Client: The target is the ATP synthase F1 epsilon subunit from the Patescibacteria group: MQINIVKVHGILWSGEADSVTVPAVEGELTVLPHHVPLVTALNHGRLVVKKDSKEIFTHDVDGGVLEVTEKSVTMLL

The starting antibody Fv is: VH: QVQLVQSGAEVRKPGASVKVSCKASGDSFRRYAISWVRQAPGQGLEWMGGILSLFGLINYAQAFQGRVTITANESTSTAYMELSSLRSEDTAIYYCARDQEGEVPFFYWGAGTLVTVSS VL: DIQMTQSPSTLSASIGDRVTITCRASEGISDDLAWYQQKPGKAPKLLIYKASTLQSGAPSRFSGSGSGTDFTLTISSLQPDDFATYYCQQYKSDALTFGGGTKLEIK

Predicted structure:
Amino acid sequence: MQINIVKVHGILWSGEADSVTVPAVEGELTVLPHHVPLVTALNHGRLVVKKDSKEIFTHDVDGGVLEVTEKSVTMLL
Amino acid sequence: QVQLVQSGAEVRKPGASVKVSCKASGDSFRRYAISWVRQAPGQGLEWMGGILSLFGLINYAQAFQGRVTITANESTSTAYMELSSLRSEDTAIYYCARDQEGEVPFFYWGAGTLVTVSS
Amino acid sequence: DIQMTQSPSTLSASIGDRVTITCRASEGISDDLAWYQQKPGKAPKLLIYKASTLQSGAPSRFSGSGSGTDFTLTISSLQPDDFATYYCQQYKSDALTFGGGTKLEIK
């Protein structure tokens, strides 16, 4: 699945991955391929992108928005 | 090799507007944020705003909100900054600057565009 | 907006000196800090990002340190090419801000 992690002043990370785990406001959320469409706010915590059982990108989050669509997962931090 | 080529010097009267262009060479114009930074004579650097075209993200510094408009034309790889209601204090060199992915800010800079506001 | 306070505003030094420039953020910015060098009539040049990562092509005599609110740029042995103005800049928030600059002059 396509992951986009962005700020208004630049892309932090973008690429293909097997999962992303985020600190959503209602609790920790792991997004897998074919997840239903979703928009939620992000809380303070750790963002983790995994591919082939490896953490390929991590970032400390202090707010933002997660958007899950049929084609991609986008986080505006 | 990336180059940022800016439009030429401008002279304006107070109350007018000015539009400065910044043409980026190379691939992937959409994936890199273009920011505008100004520097008045003998003064420091001041960020005005920026655009990340791939996601339609635009942000402005508080001091310029309502007077600055930043746009891009992806087909020409050109970003624009328009500043309205010009004052003599807006006399400055206006730079465009580009980031790199992975939290590398303002790696590439244009040569600057002098805007002079005088009556 | 996050205010960046840079000191000193002017620094006089001799070739071979160790030079230290400081930058303080009004709130925590983690390590989202860059340092730029600017010479008269030229655009700024990126030296350091992520507080301590030396940009490719920058001389190894430049180093950066700090996290949170207090940051330092160090030149271990000043060279003639290093006389310039230096700016810190935070990129933690959506509104990017620069320090006021430090002019490094020949003593």

Consultant: Every structure and binding outcome here is computed rather than measured.

Client: Consider VH D99N with VH V104L, numbering each chain sequentially. Do they raise, lower, or preserve predicted binding?

Consultant: They raise it greatly, and this variant becomes the reference. In CDR-H3, VH V104 has no steady contact, whereas leucine packs against the target's K7, G10 and L12. VH 99 only grazes the target either way. The longer hydrophobic side chain plausibly outweighs several contacts lost elsewhere, including VL D32's salt bridge to target K7, but neither substitution is tested alone.

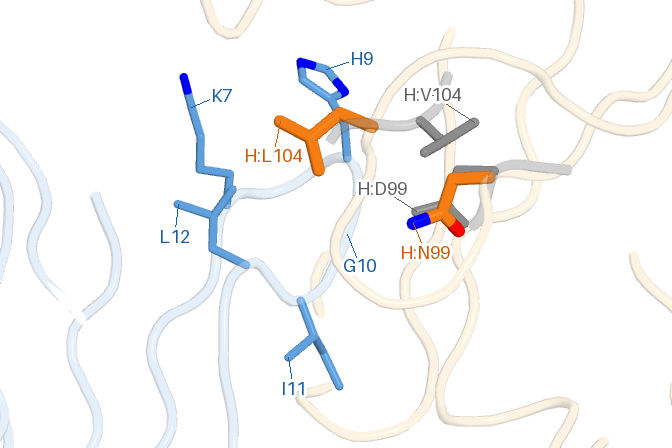
VH V104L and D99N near target K7 and H9 to L12, with the old binder laid onto the new pose, old side chains gray, new ones orange and target residues blue. In every panel, a dashed line is a polar contact in that particular model; the text follows the consensus of the predictions, so the two can differ.

Client: Say we engineer VH G102N into the binder. Gain, loss, or no real change?

Consultant: A predicted loss. Glycine brushes the target's I11 and L12, and asparagine merely adds a brush with W13. These contacts don't explain the drop, though the loop may need glycine's backbone freedom.

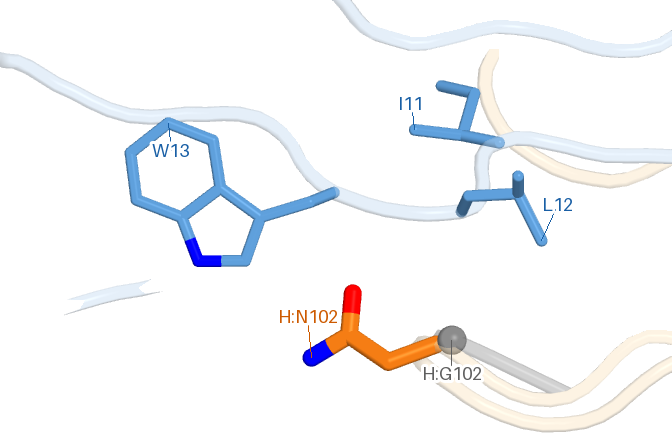
VH G102N beside target I11, L12 and W13.

Client: What is the expected affinity change for VH E101Y?

Consultant: An increase, making this the reference. The glutamate has no steady contact, while tyrosine packs against the target's I11 and W13 and hydrogen-bonds to the backbone of S14. A ring with a polar tip seems to suit this hydrophobic stretch of strand. VH N99 also gains a hydrogen bond to the backbone of target H9.

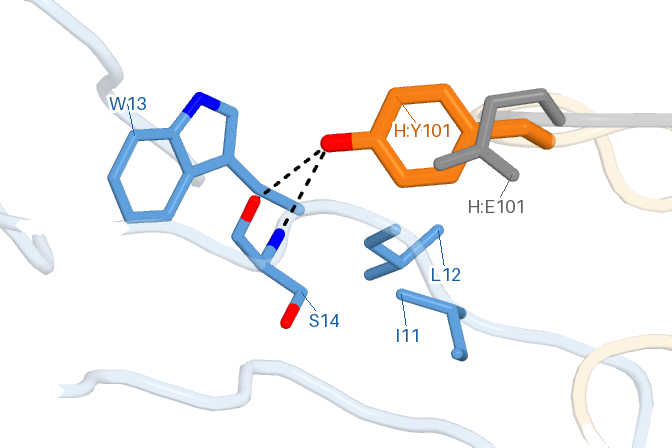
VH E101Y with target I11, L12, W13 and S14.

Client: What's the likely effect of VH F55S?

Consultant: Likely a large loss in binding. This CDR-H2 phenylalanine covers the target's N4, V6, I11 and T74. With serine, no reliable pose emerges, presumably because so small and polar a residue cannot cover that strand surface.

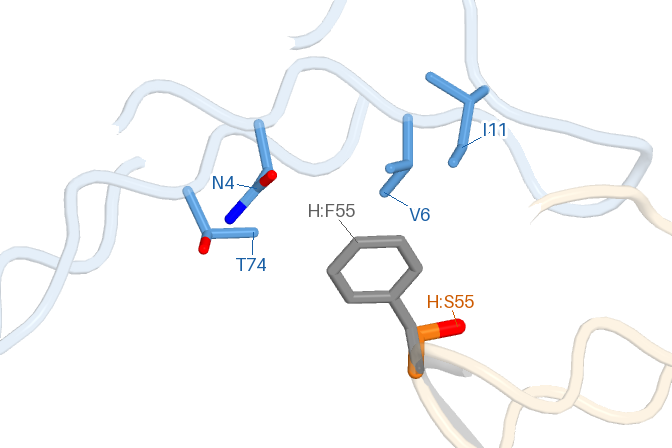
VH F55S with target N4, V6, I11 and T74.

Client: Consider VH F106L. Does it raise, lower, or preserve binding?

Consultant: It preserves predicted binding, and the reference stays. Neither residue at this CDR-H3 position holds a steady target contact, although VH L104 stops packing against target H9.

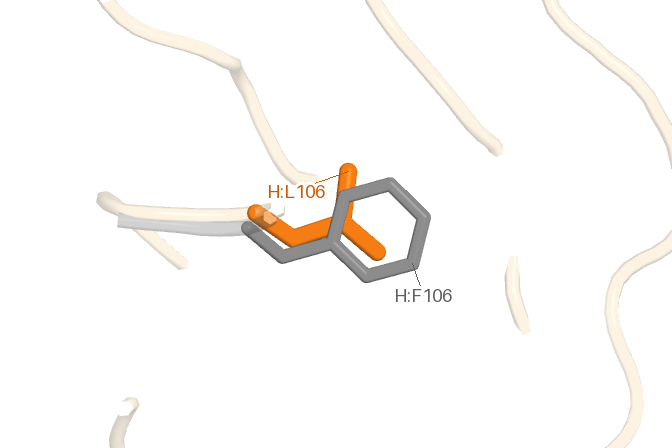
VH F106L, with no target residue close enough to draw.

Client: Say we introduce VH R31K and VH G102R. Gain, loss, or no real change?

Consultant: A modelled loss. In CDR-H1, arginine packs against target I11, which lysine hardly reaches. VH R102 keeps glycine's backbone-to-backbone hydrogen bond with I11 and adds packing on target W13. Either the weakened contact or the loss of glycine could be responsible.

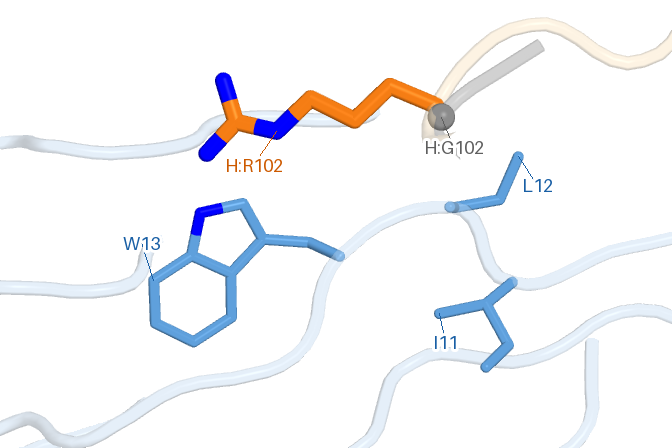
VH G102R beside target I11, L12 and W13.

Client: What is the expected affinity change for VH N99R with VH L104F?

Consultant: A large decrease. In the reference, VH N99 bonds to the backbone of target H9, and VH L104 fits against K7, H9, G10 and L12. The variant has no dependable pose. Two bulkier side chains may crowd this region, but their effects can't be separated.

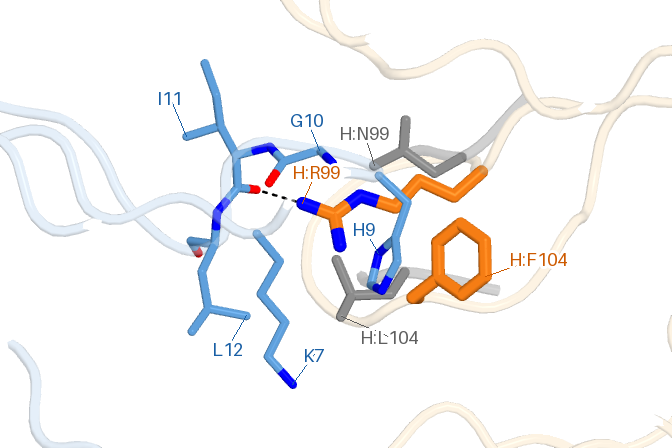
VH L104F and N99R with target K7 and H9 to L12.

Client: What's the likely effect of VH F55Y with VL D94S?

Consultant: Likely a loss. Tyrosine keeps the contacts with target N4, V6 and I11 but gives up T74. In CDR-L3, serine keeps the backbone hydrogen bond to target H9 but drops aspartate's packing on V8. Either could contribute.

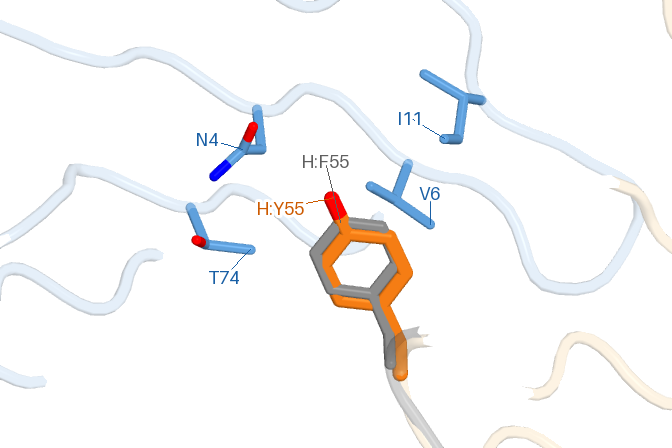
VH F55Y with target N4, V6, I11 and T74.

Client: Consider VH F55V with VL L96S. Do they raise, lower, or preserve binding?

Consultant: They lower it sharply in the prediction. Valine only skims target V6 and T74, and serine loses leucine's packing against target H9. VH L52 and VH L54 pick up contacts with target I11, and VH L52 with V6, but these apparently cannot make up for shrinking two hydrophobic side chains.

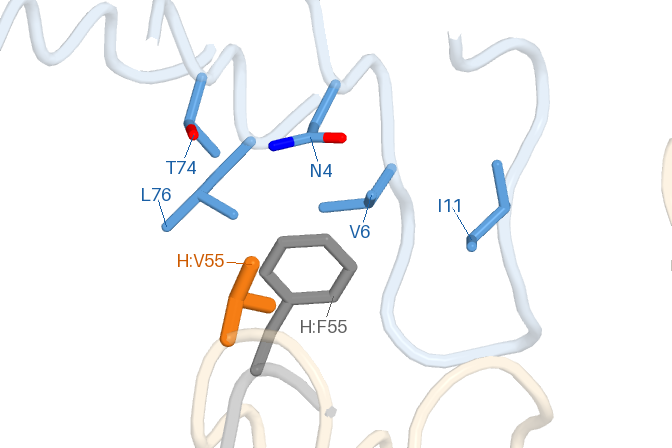
VH F55V with target N4, V6, I11, T74 and L76.

Client: Say we combine VH S35R with VH F106L. Gain, loss, or no real change?

Consultant: A predicted gain, and both carry into the reference. In CDR-H1, serine scarcely reaches target H9, while arginine is long enough to pack against it and hydrogen-bond to it, though VH N99's bond to H9 disappears. VH L106 still has no steady contact and is neutral alone, so the arginine probably supplies the gain.

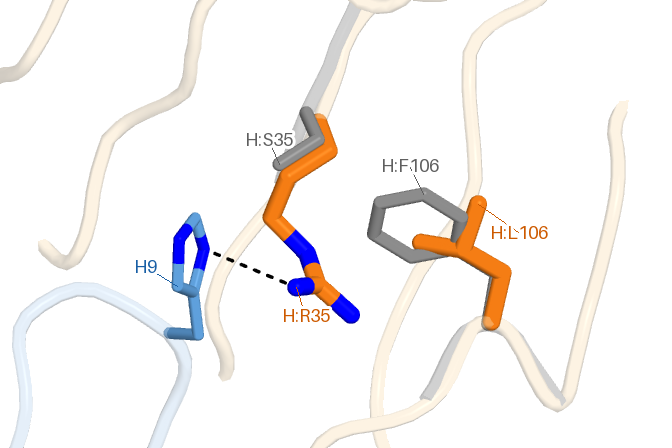
VH S35R and F106L with target H9.

Client: What is the expected affinity change for VH Y101I?

Consultant: A large decrease, with no trustworthy pose. Tyrosine packs on target I11 and W13 and bonds to the S14 backbone. Isoleucine has neither ring nor hydroxyl, so hydrophobicity alone seems insufficient here.

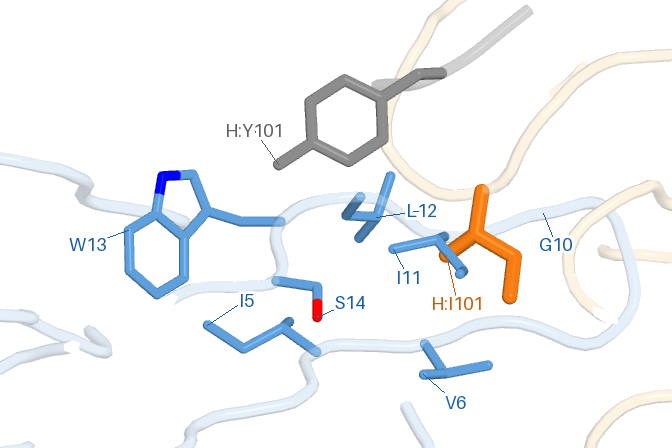
VH Y101I laid onto the earlier design's pose, with target I5, V6 and G10 to S14.

Client: What's the likely effect of VL Y91I?

Consultant: Likely a large loss, and the complex is no longer modelled with confidence. This CDR-L3 tyrosine only grazes target K7, so direct contacts don't explain it. It may support the neighbouring loops.

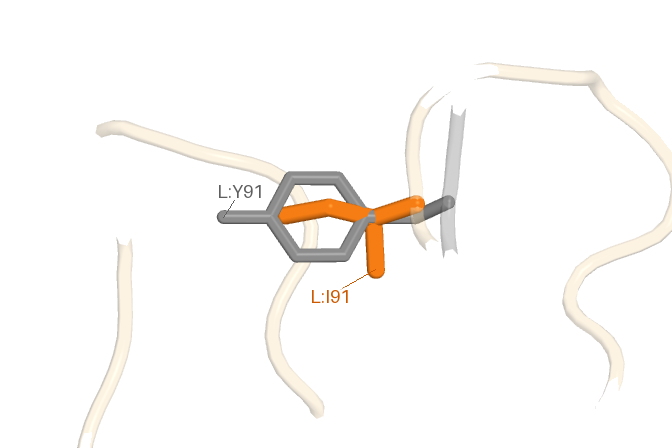
VL Y91I laid onto the earlier design's pose, with no target residue close enough to draw.

Client: Consider VH L104D with VL S93L. Do they raise, lower, or preserve binding?

Consultant: They lower predicted binding steeply, leaving no convincing pose. Aspartate would put a charge where leucine packs against target K7, H9, G10 and L12, which is probably costly. But VL S93, though only in glancing contact with H9, also grows bulkier and may share the blame.

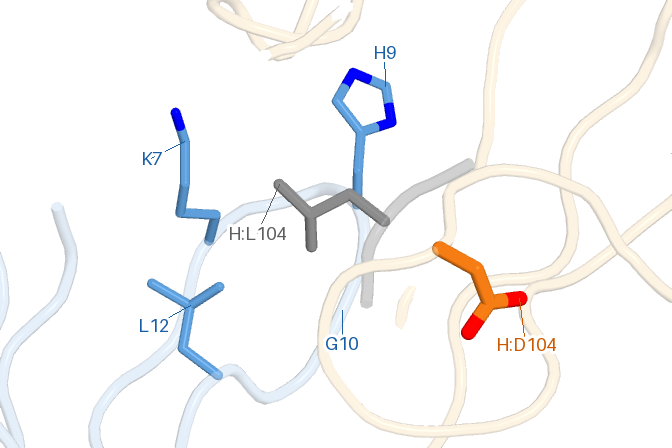
VH L104D laid onto the earlier design's pose, with target K7, H9, G10 and L12.

Client: Say we make VL D94S alone. Gain, loss, or no real change?

Consultant: A large computed loss. Serine packs on target V8 and H9 but lacks aspartate's backbone hydrogen bond to H9. VL Y91 gains such a bond, yet VH R35's bond to H9 goes, as does the packing of VH W47 on H9 and VH L104 on K7. Both variants containing this serine fall short, suggesting that aspartate helps seat the target's loop.

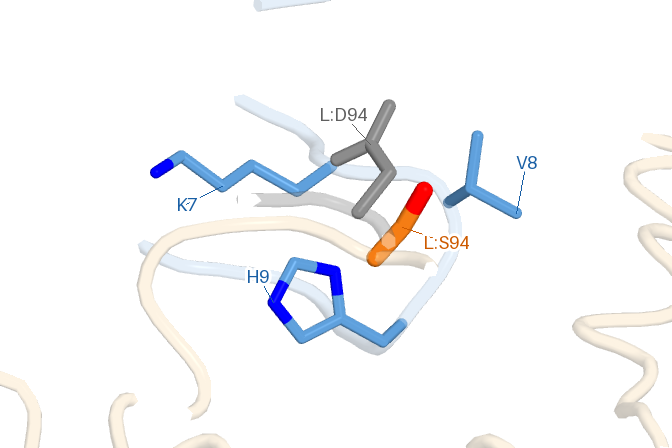
VL D94S with target K7, V8 and H9.

Client: What is the expected affinity change for VH L104F with VL L96F?

Consultant: A large decrease. Both rings keep the leucines' contacts, VH F104 adds target I11, and new hydrogen bonds form to target H9. However, VH R31 loses its bond to target S14, VH Y101 its packing on W13, and VH W47 its packing on H9. The added bulk may shift the target out of its better fit.

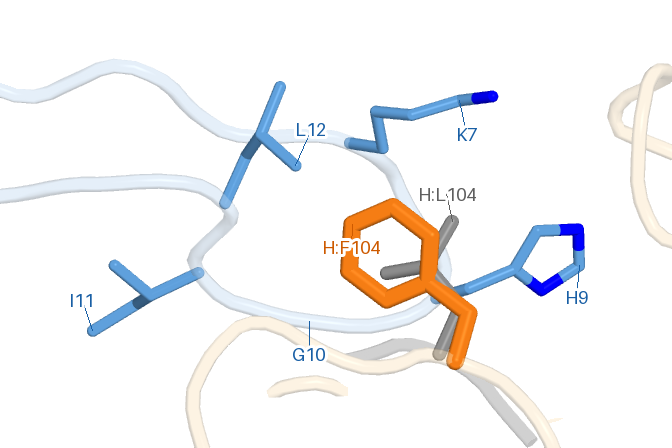
VH L104F with target K7 and H9 to L12.

Client: What's the likely effect of VH G102M?

Consultant: Likely a large loss. Glycine's backbone hydrogen-bonds to that of target I11, while methionine yields no credible pose. Every variant replacing this glycine fares worse, which suggests that the loop lies best against the strand with no side chain here.

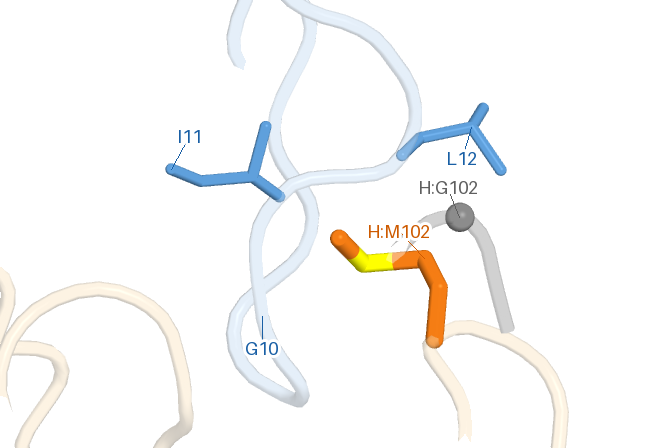
VH G102M with target G10, I11 and L12.

Client: Which design comes out best?

Consultant: The one carrying VH S35R, D99N, E101Y, V104L and F106L, with VL unchanged. It is predicted to bind far better than the start, with a confidently modelled interface: VH: QVQLVQSGAEVRKPGASVKVSCKASGDSFRRYAIRWVRQAPGQGLEWMGGILSLFGLINYAQAFQGRVTITANESTSTAYMELSSLRSEDTAIYYCARNQYGELPLFYWGAGTLVTVSS VL: DIQMTQSPSTLSASIGDRVTITCRASEGISDDLAWYQQKPGKAPKLLIYKASTLQSGAPSRFSGSGSGTDFTLTISSLQPDDFATYYCQQYKSDALTFGGGTKLEIK

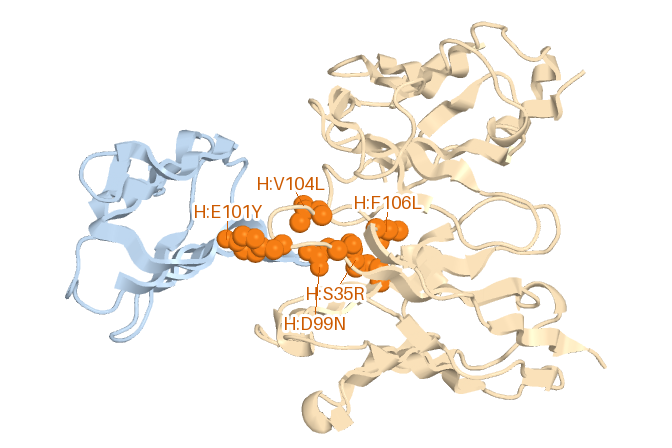
The final complex, with the target pale blue, the binder pale orange and side chains that differ from the start as orange spheres.

Client: What does this target want from a binder?

Consultant: The predictions favor enclosing its H9 loop and covering the adjoining strands. Around target H9, they favor a long hydrogen-bond donor at VH 35, aspartate at VL 94, and leucines at VH 104 and VL 96, although those leucines change only in paired substitutions. On the strands, they favor phenylalanine at VH 55 over target N4, V6, I11 and T74, tyrosine at VH 101 reaching I11, W13 and S14, and glycine at VH 102 pairing with the I11 backbone. VH R31 and VL Y91 look worth keeping, while VH 106 tolerates leucine.

They disfavor replacing the aromatics at VH 55, VH 101 or VL 91 with smaller residues, adding a side chain at VH 102, and, less certainly, putting extra bulk or negative charge at VH 104.